The starting design is a 120-residue nanobody with no well-defined position on its target, a phosphoglycolate phosphatase from Gemmataceae. The structures and binding effects described here may be plausible, but all are computed and none is measured.

Target sequence: MPMSPVRAVFFDLGNTLVVSADRSWVPGAKAALADLRSRNLRLGVISNTGGRTREQLNPLLPADFDWAVFAPSLVILSGEVGYEKPSPEIFRRATDSSGVPAGECLFCTEDLIDTLVAQRVGMAAARVQPPPHADIGELVAALAAAGVLPQARPPEGTCPSGRA

Starting nanobody: QVQLQESGGGLVQAGGSLRLSCAASGSTSSINSMGWYRQAPGKQRELVAHSFRGGSTKYADSVKGRFTISRDNAKNTVYLQMNSLKPEDTAVYYCNAQVGRGSDFGPDYWGQGTQVTVSS

Computed backbone of the complex, before any changes:
Amino acid sequence: MPMSPVRAVFFDLGNTLVVSADRSWVPGAKAALADLRSRNLRLGVISNTGGRTREQLNPLLPADFDWAVFAPSLVILSGEVGYEKPSPEIFRRATDSSGVPAGECLFCTEDLIDTLVAQRVGMAAARVQPPPHADIGELVAALAAAGVLPQARPPEGTCPSGRA
Amino acid sequence: QVQLQESGGGLVQAGGSLRLSCAASGSTSSINSMGWYRQAPGKQRELVAHSFRGGSTKYADSVKGRFTISRDNAKNTVYLQMNSLKPEDTAVYYCNAQVGRGSDFGPDYWGQGTQVTVSS
């Protein structure tokens, strides 16, 4: 069966979008999030946060990190929902919040066990290498080439904003 | 569970040196990073230095070039060598350990703190 493009993409935070050790972006992560926003899909987060809420996590993130990149209901933090990876419940919470079938949700992370559990609850999963080798731009390019992502809109034709 | 025990604090003249130690016990194989924070009276606790399992280190700008963090993995101990001490370095210094997987913002464990006082 040719796979339909996914309608929601969830990222792990630590060592996937953000280098936990120094609060910098993983290479390519900012540009990849901007690309993904142009593709008519929803972005989310599934992250273990050591009991921290979203606000308590802010000091551990890059200074220009913007939660508004993600759909508010798709930011799933263990310190807010009370479950953590690799429990299947945090992944079910994410897919339930997405409003689409689990098979149309993708989870991107560096952690192999988390990819396996996400798949067990019905999500697609993609693994990225941890820092310093992580490159989220390469991941997104590979997913696009495999038909996993919806088409991006060309930037040249979007004079009035069109980042839809 | 991780327990942390600091030592090495004390009173020192400006320009002097101290070496802090922090020994970890308990479930130490789960430790992802260890480091030092400090808190002066009336101020918020701030990062001083962190050492990660892979050898990367991070320092606050105010201590770069003067402080060096090091780690002895066989002893599960982290050290902070503090040189060229200034009165503004006066604070309670807390050891911190973060546990969890590399992808986590894992829970923190803290020591009881050790006082460092730098007189002019």

Residues are numbered sequentially along each chain, without an antibody numbering scheme. Every change is in the binder, and each variant is built on and compared with the current lead, initially the starting design.

F105K, in CDR3, is predicted to be harmful. An aromatic ring gives way to a flexible, positively charged chain, but neither design settles into a reliable pose, so no contact explains the result. F105 stays.

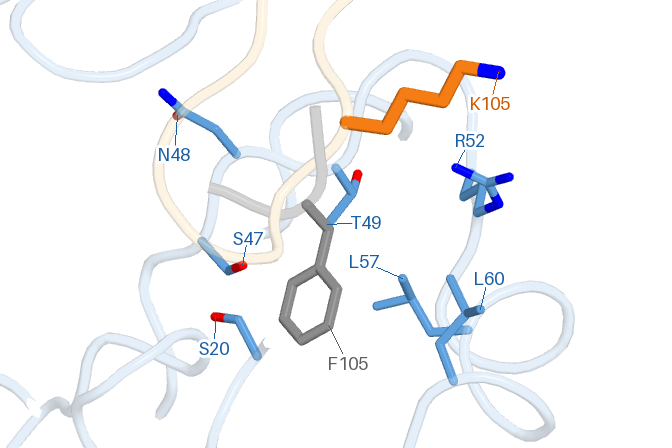
F105K near target S20, S47, N48, T49, R52, L57 and L60, with the old side chain gray, the new one orange and the target's residues blue. Each close-up shows one of several predicted models, with close polar atoms joined by dashes; a bond that most other predictions lack is treated as absent in the text.

For G106V, one position along, the predicted effect is negative. Valine restricts the backbone more than glycine does, though with placement uncertain both before and after, the cause is unclear. The lead keeps its glycine.

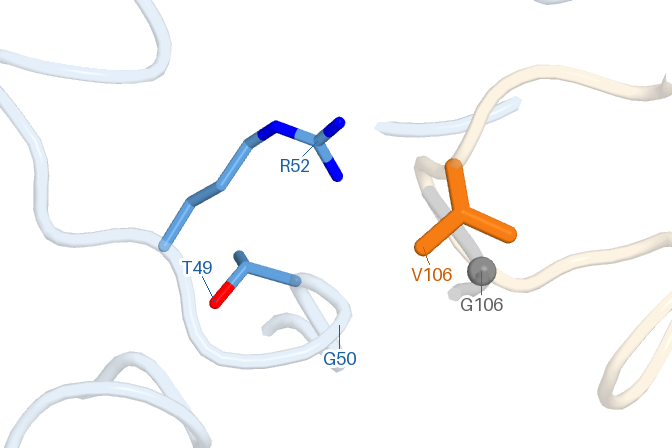
G106V with target T49, G50 and R52.

D104N, also in CDR3, is predicted to be helpful. The nanobody now takes a defined pose, with N104 lying against target N48 and hydrogen-bonding to it. Asparagine keeps the shape of aspartate but drops the charge and adds a hydrogen-bond donor, which may suit this polar loop better. This variant becomes the current lead.

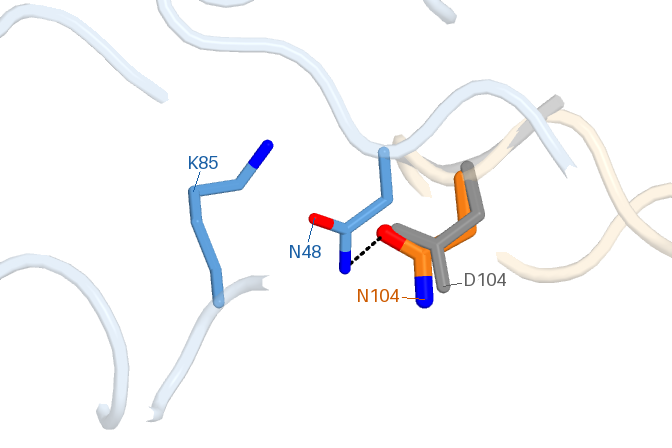
D104N with target N48 and K85.

G106I has a strongly negative predicted effect and is dropped. In the lead, the G106 backbone hydrogen-bonds to target R52, whereas with isoleucine the whole pose becomes uncertain. Together with the valine result, this suggests that the loop needs glycine's small size or backbone freedom here.

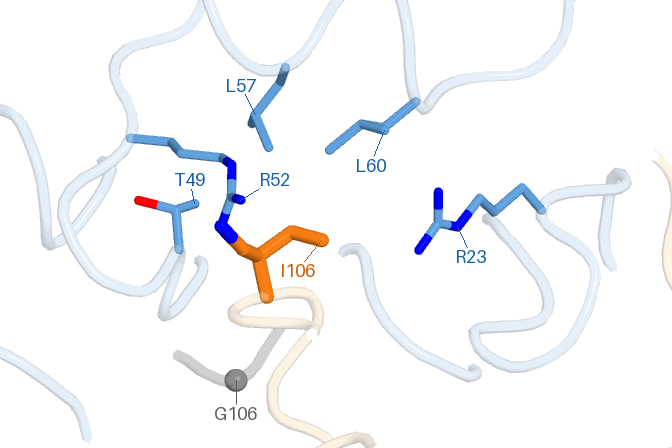
G106I with target R23, T49, R52, L57 and L60.

K58N, in CDR2, is predicted to be very helpful. Both residues rest against target R23, but lysine puts a positive charge beside the arginine, and the neutral amide probably relieves that repulsion. Elsewhere, binder N32 comes to lie against target S20, and the binder's G55 backbone gains a hydrogen bond to target D22. N58 is carried forward.

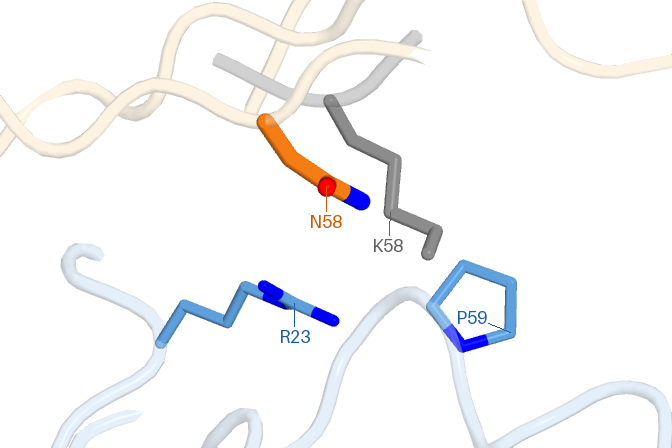
K58N with target R23 and P59.

F105Q is predicted to be very harmful. In the lead, the phenyl ring nestles among target L13, G14, T49, L57 and L60, while its backbone hydrogen-bonds to those of target N48 and G50. Glutamine retains the backbone bonds but packs only against T49. Binder S103 gains a hydrogen bond to target E110, while binder G55 and S56 lose contacts with D22. The likeliest cost is leaving a leucine-rich pocket unfilled, and F105 is kept.

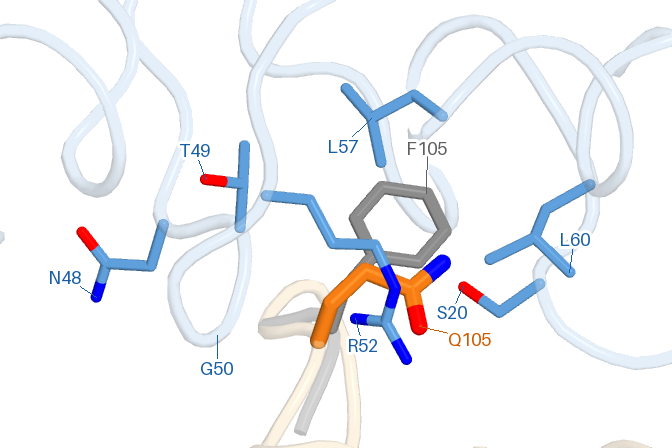
F105Q with target S20, N48, T49, G50, R52, L57 and L60.

F105Y is predicted to be harmless, though no improvement. Tyrosine preserves the backbone bonds and the packing except for that with target L13. Binder L47, in the framework, now meets target P59, and binder N58 hydrogen-bonds to that proline's backbone. The pocket seems to accept another six-membered aromatic ring, but the lead is unchanged.

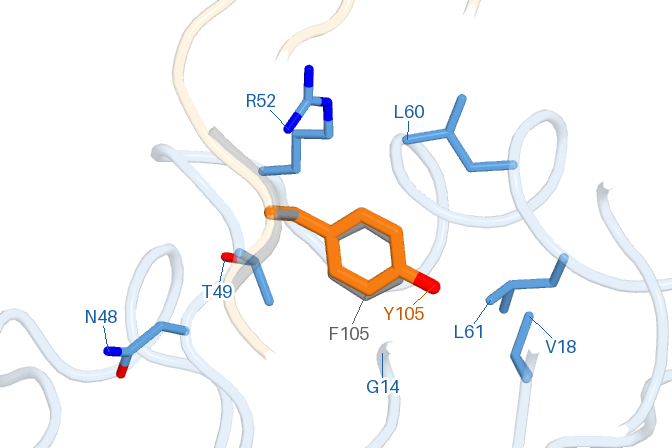
F105Y with target G14, V18, N48, T49, R52, L60 and L61.

With Q98V, at the base of CDR3, the predicted effect is neutral. Glutamine and valine both lean on target L60, and binder N58 picks up a hydrogen bond to the target's P59 backbone. A nonpolar side chain is a natural neighbor for leucine, yet it offers no clear advantage here and is not adopted.

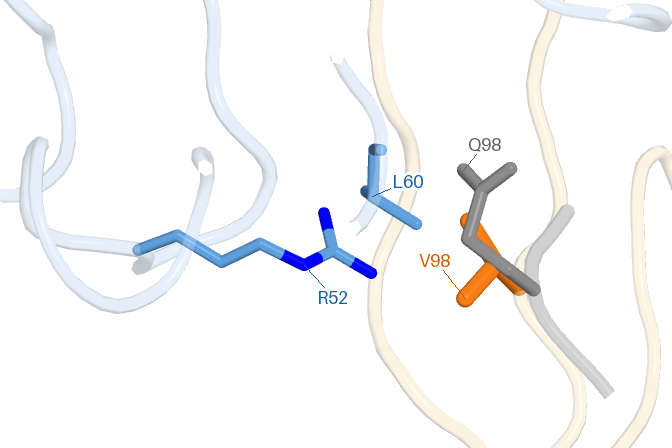
Q98V with target R52 and L60.

N32L, in CDR1, is predicted to make little difference. Leucine covers target S20 and A21 just as the similarly sized asparagine does, so this contact may depend little on polarity. N32 stays.

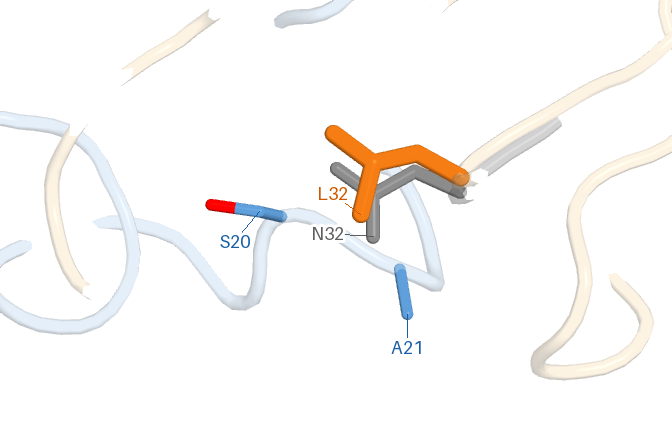
N32L with target S20 and A21.

S33V in CDR1, combined with Q98V, is predicted to be helpful. S33 only grazes target L60, V33 lightly brushes both L60 and S20, and position 98 still rests on L60. Binder N58 gains a hydrogen bond to target R23, while binder G55 and S56 give up some contacts with D22. Since Q98V alone was neutral, the benefit appears to need V33, by itself or with V98, although its faint contacts hardly explain why. Both valines enter the current lead.

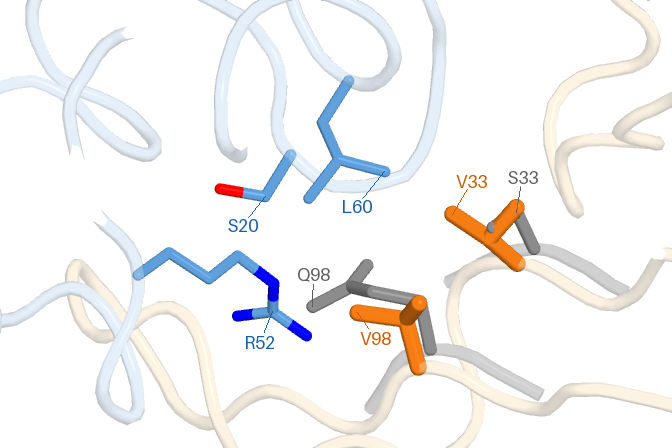
S33V and Q98V with target S20, R52 and L60.

The predicted effect of D108Q, in CDR3, is negative. The aspartate forms a salt bridge with target R52, which the neutral glutamine scarcely reaches, and binder N32 also loses contact with target S20. Losing the charge pair is the probable cause, and D108 is retained.

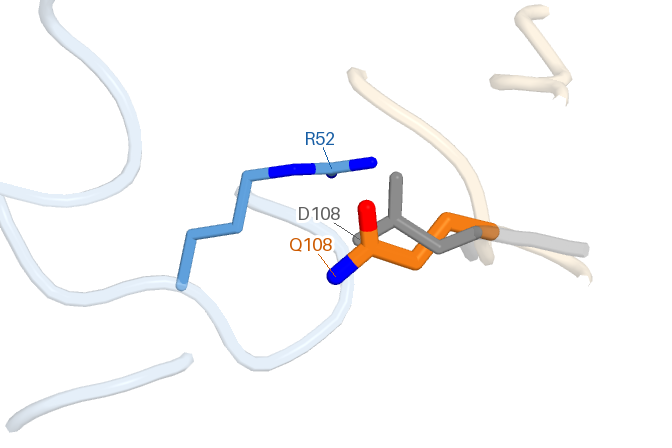
D108Q with target R52.

S56I, in CDR2, is predicted to be strongly harmful. Serine hydrogen-bonds to target D22 through both its backbone and its side chain, and lies against R23. Isoleucine merely rests on D22, and binder N32 slips away from target S20. A bulky nonpolar group presumably makes a poor partner for a carboxylate that had a hydroxyl to bond with. The lead keeps S56.

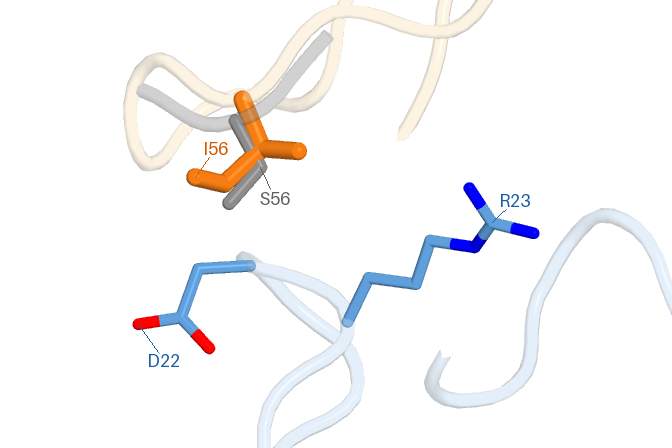
S56I with target D22 and R23.

F105H is predicted to be harmful and is set aside. Histidine holds the backbone bonds to target N48 and G50 and still packs against T49, L57 and L60, but loses L13 and G14. Its smaller, more polar ring seems to fill the pocket less well than phenylalanine or tyrosine, though more fully than glutamine.

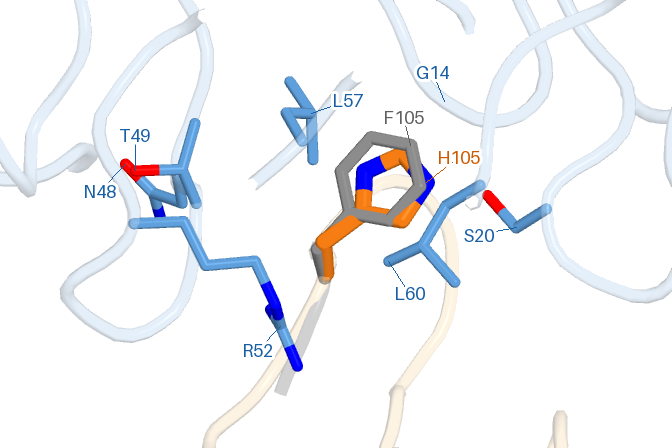
F105H with target G14, S20, N48, T49, R52, L57 and L60.

Together, N58H in CDR2 and S103R in CDR3 have a negative predicted effect. H58 reproduces asparagine's hydrogen bond and packing with target R23. S103 hydrogen-bonds to target D12 and, through its backbone, to E110. Arginine trades these bonds for salt bridges with target D12, D111 and D114 and packs against E110 and D111, but it also approaches the positive target K85. That repulsion, or the cost of burying a large charged group, could outweigh the new bridges. Neither change is tested alone, so the loss cannot be assigned to one, and both are dropped.

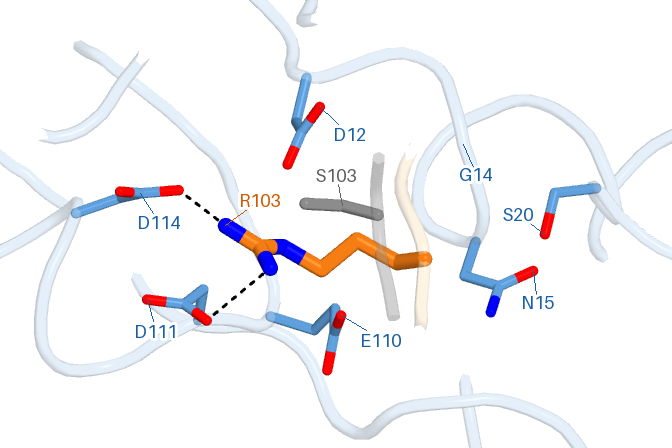
S103R with target D12, G14, N15, S20, E110, D111 and D114.

F52W, in CDR2, is predicted to be harmless. Tryptophan lies against the same target residues as phenylalanine, namely A21, D22, R23 and L60, and binder H50 gains a contact with target P59. There appears to be room for the larger ring but no clear reward, so F52 remains.

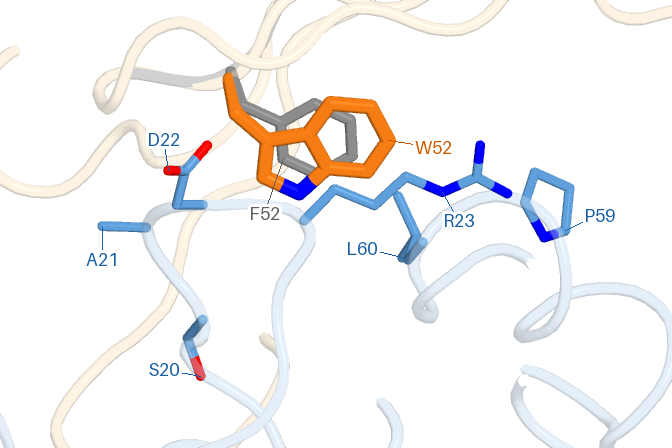
F52W with target S20, A21, D22, R23, P59 and L60.

For V98S, the predicted effect is about neutral. Serine exchanges valine's packing on target L60 for a hydrogen bond to target R52, while binder V33 settles against L60 and binder H50 against target P59. These gains may offset the lost contact, and the lead keeps V98.

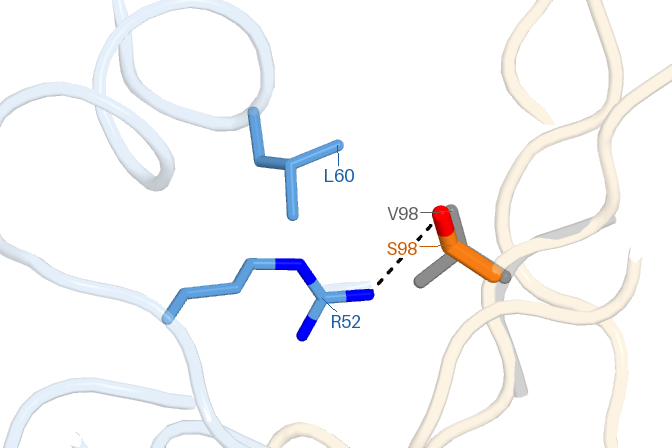
V98S with target R52 and L60.

The best design overall carries S33V, K58N, Q98V and D104N. Its predicted binding is far better than that of the start, and its modelled interface is well defined.

Final nanobody: QVQLQESGGGLVQAGGSLRLSCAASGSTSSINVMGWYRQAPGKQRELVAHSFRGGSTNYADSVKGRFTISRDNAKNTVYLQMNSLKPEDTAVYYCNAVVGRGSNFGPDYWGQGTQVTVSS

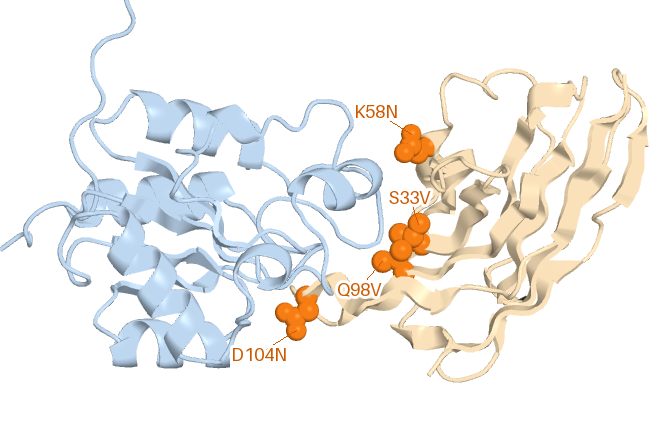
The whole final complex, with the target pale blue, the binder pale orange and the side chains that differ from the start as orange spheres.

Against this target, the predictions favor a CDR3 anchored by phenylalanine or tyrosine at 105, filling the pocket beside target L57 and L60 while its backbone pairs with target N48 and G50. Around this anchor they favor a neutral amide at 104 for target N48, glycine at 106, and an acidic residue at 108 for target R52. The small, polar S103 bonds to target D12 and E110, and the binder's G102 backbone to target N15.

CDR2 holds the target's loop from A21 to R23. The predictions favor an aromatic ring at 52, a small hydrogen-bonding side chain at 56 for target D22, and a neutral polar one at 58 beside target R23, with the backbones of binder R53 and G54 bonding to that of target A21. Valine at 33 is favored, at least alongside V98, while positions 32 and 98 accept both polar and nonpolar side chains.

The predictions argue against glutamine, histidine or lysine at 105, branched side chains at 106, nonpolar bulk at 56, lysine at 58, aspartate at 104 and loss of the charge at 108. Extra salt bridges are no guarantee of better predicted binding, since the variant that reaches into the target's acidic cluster with arginine does worse than the lead.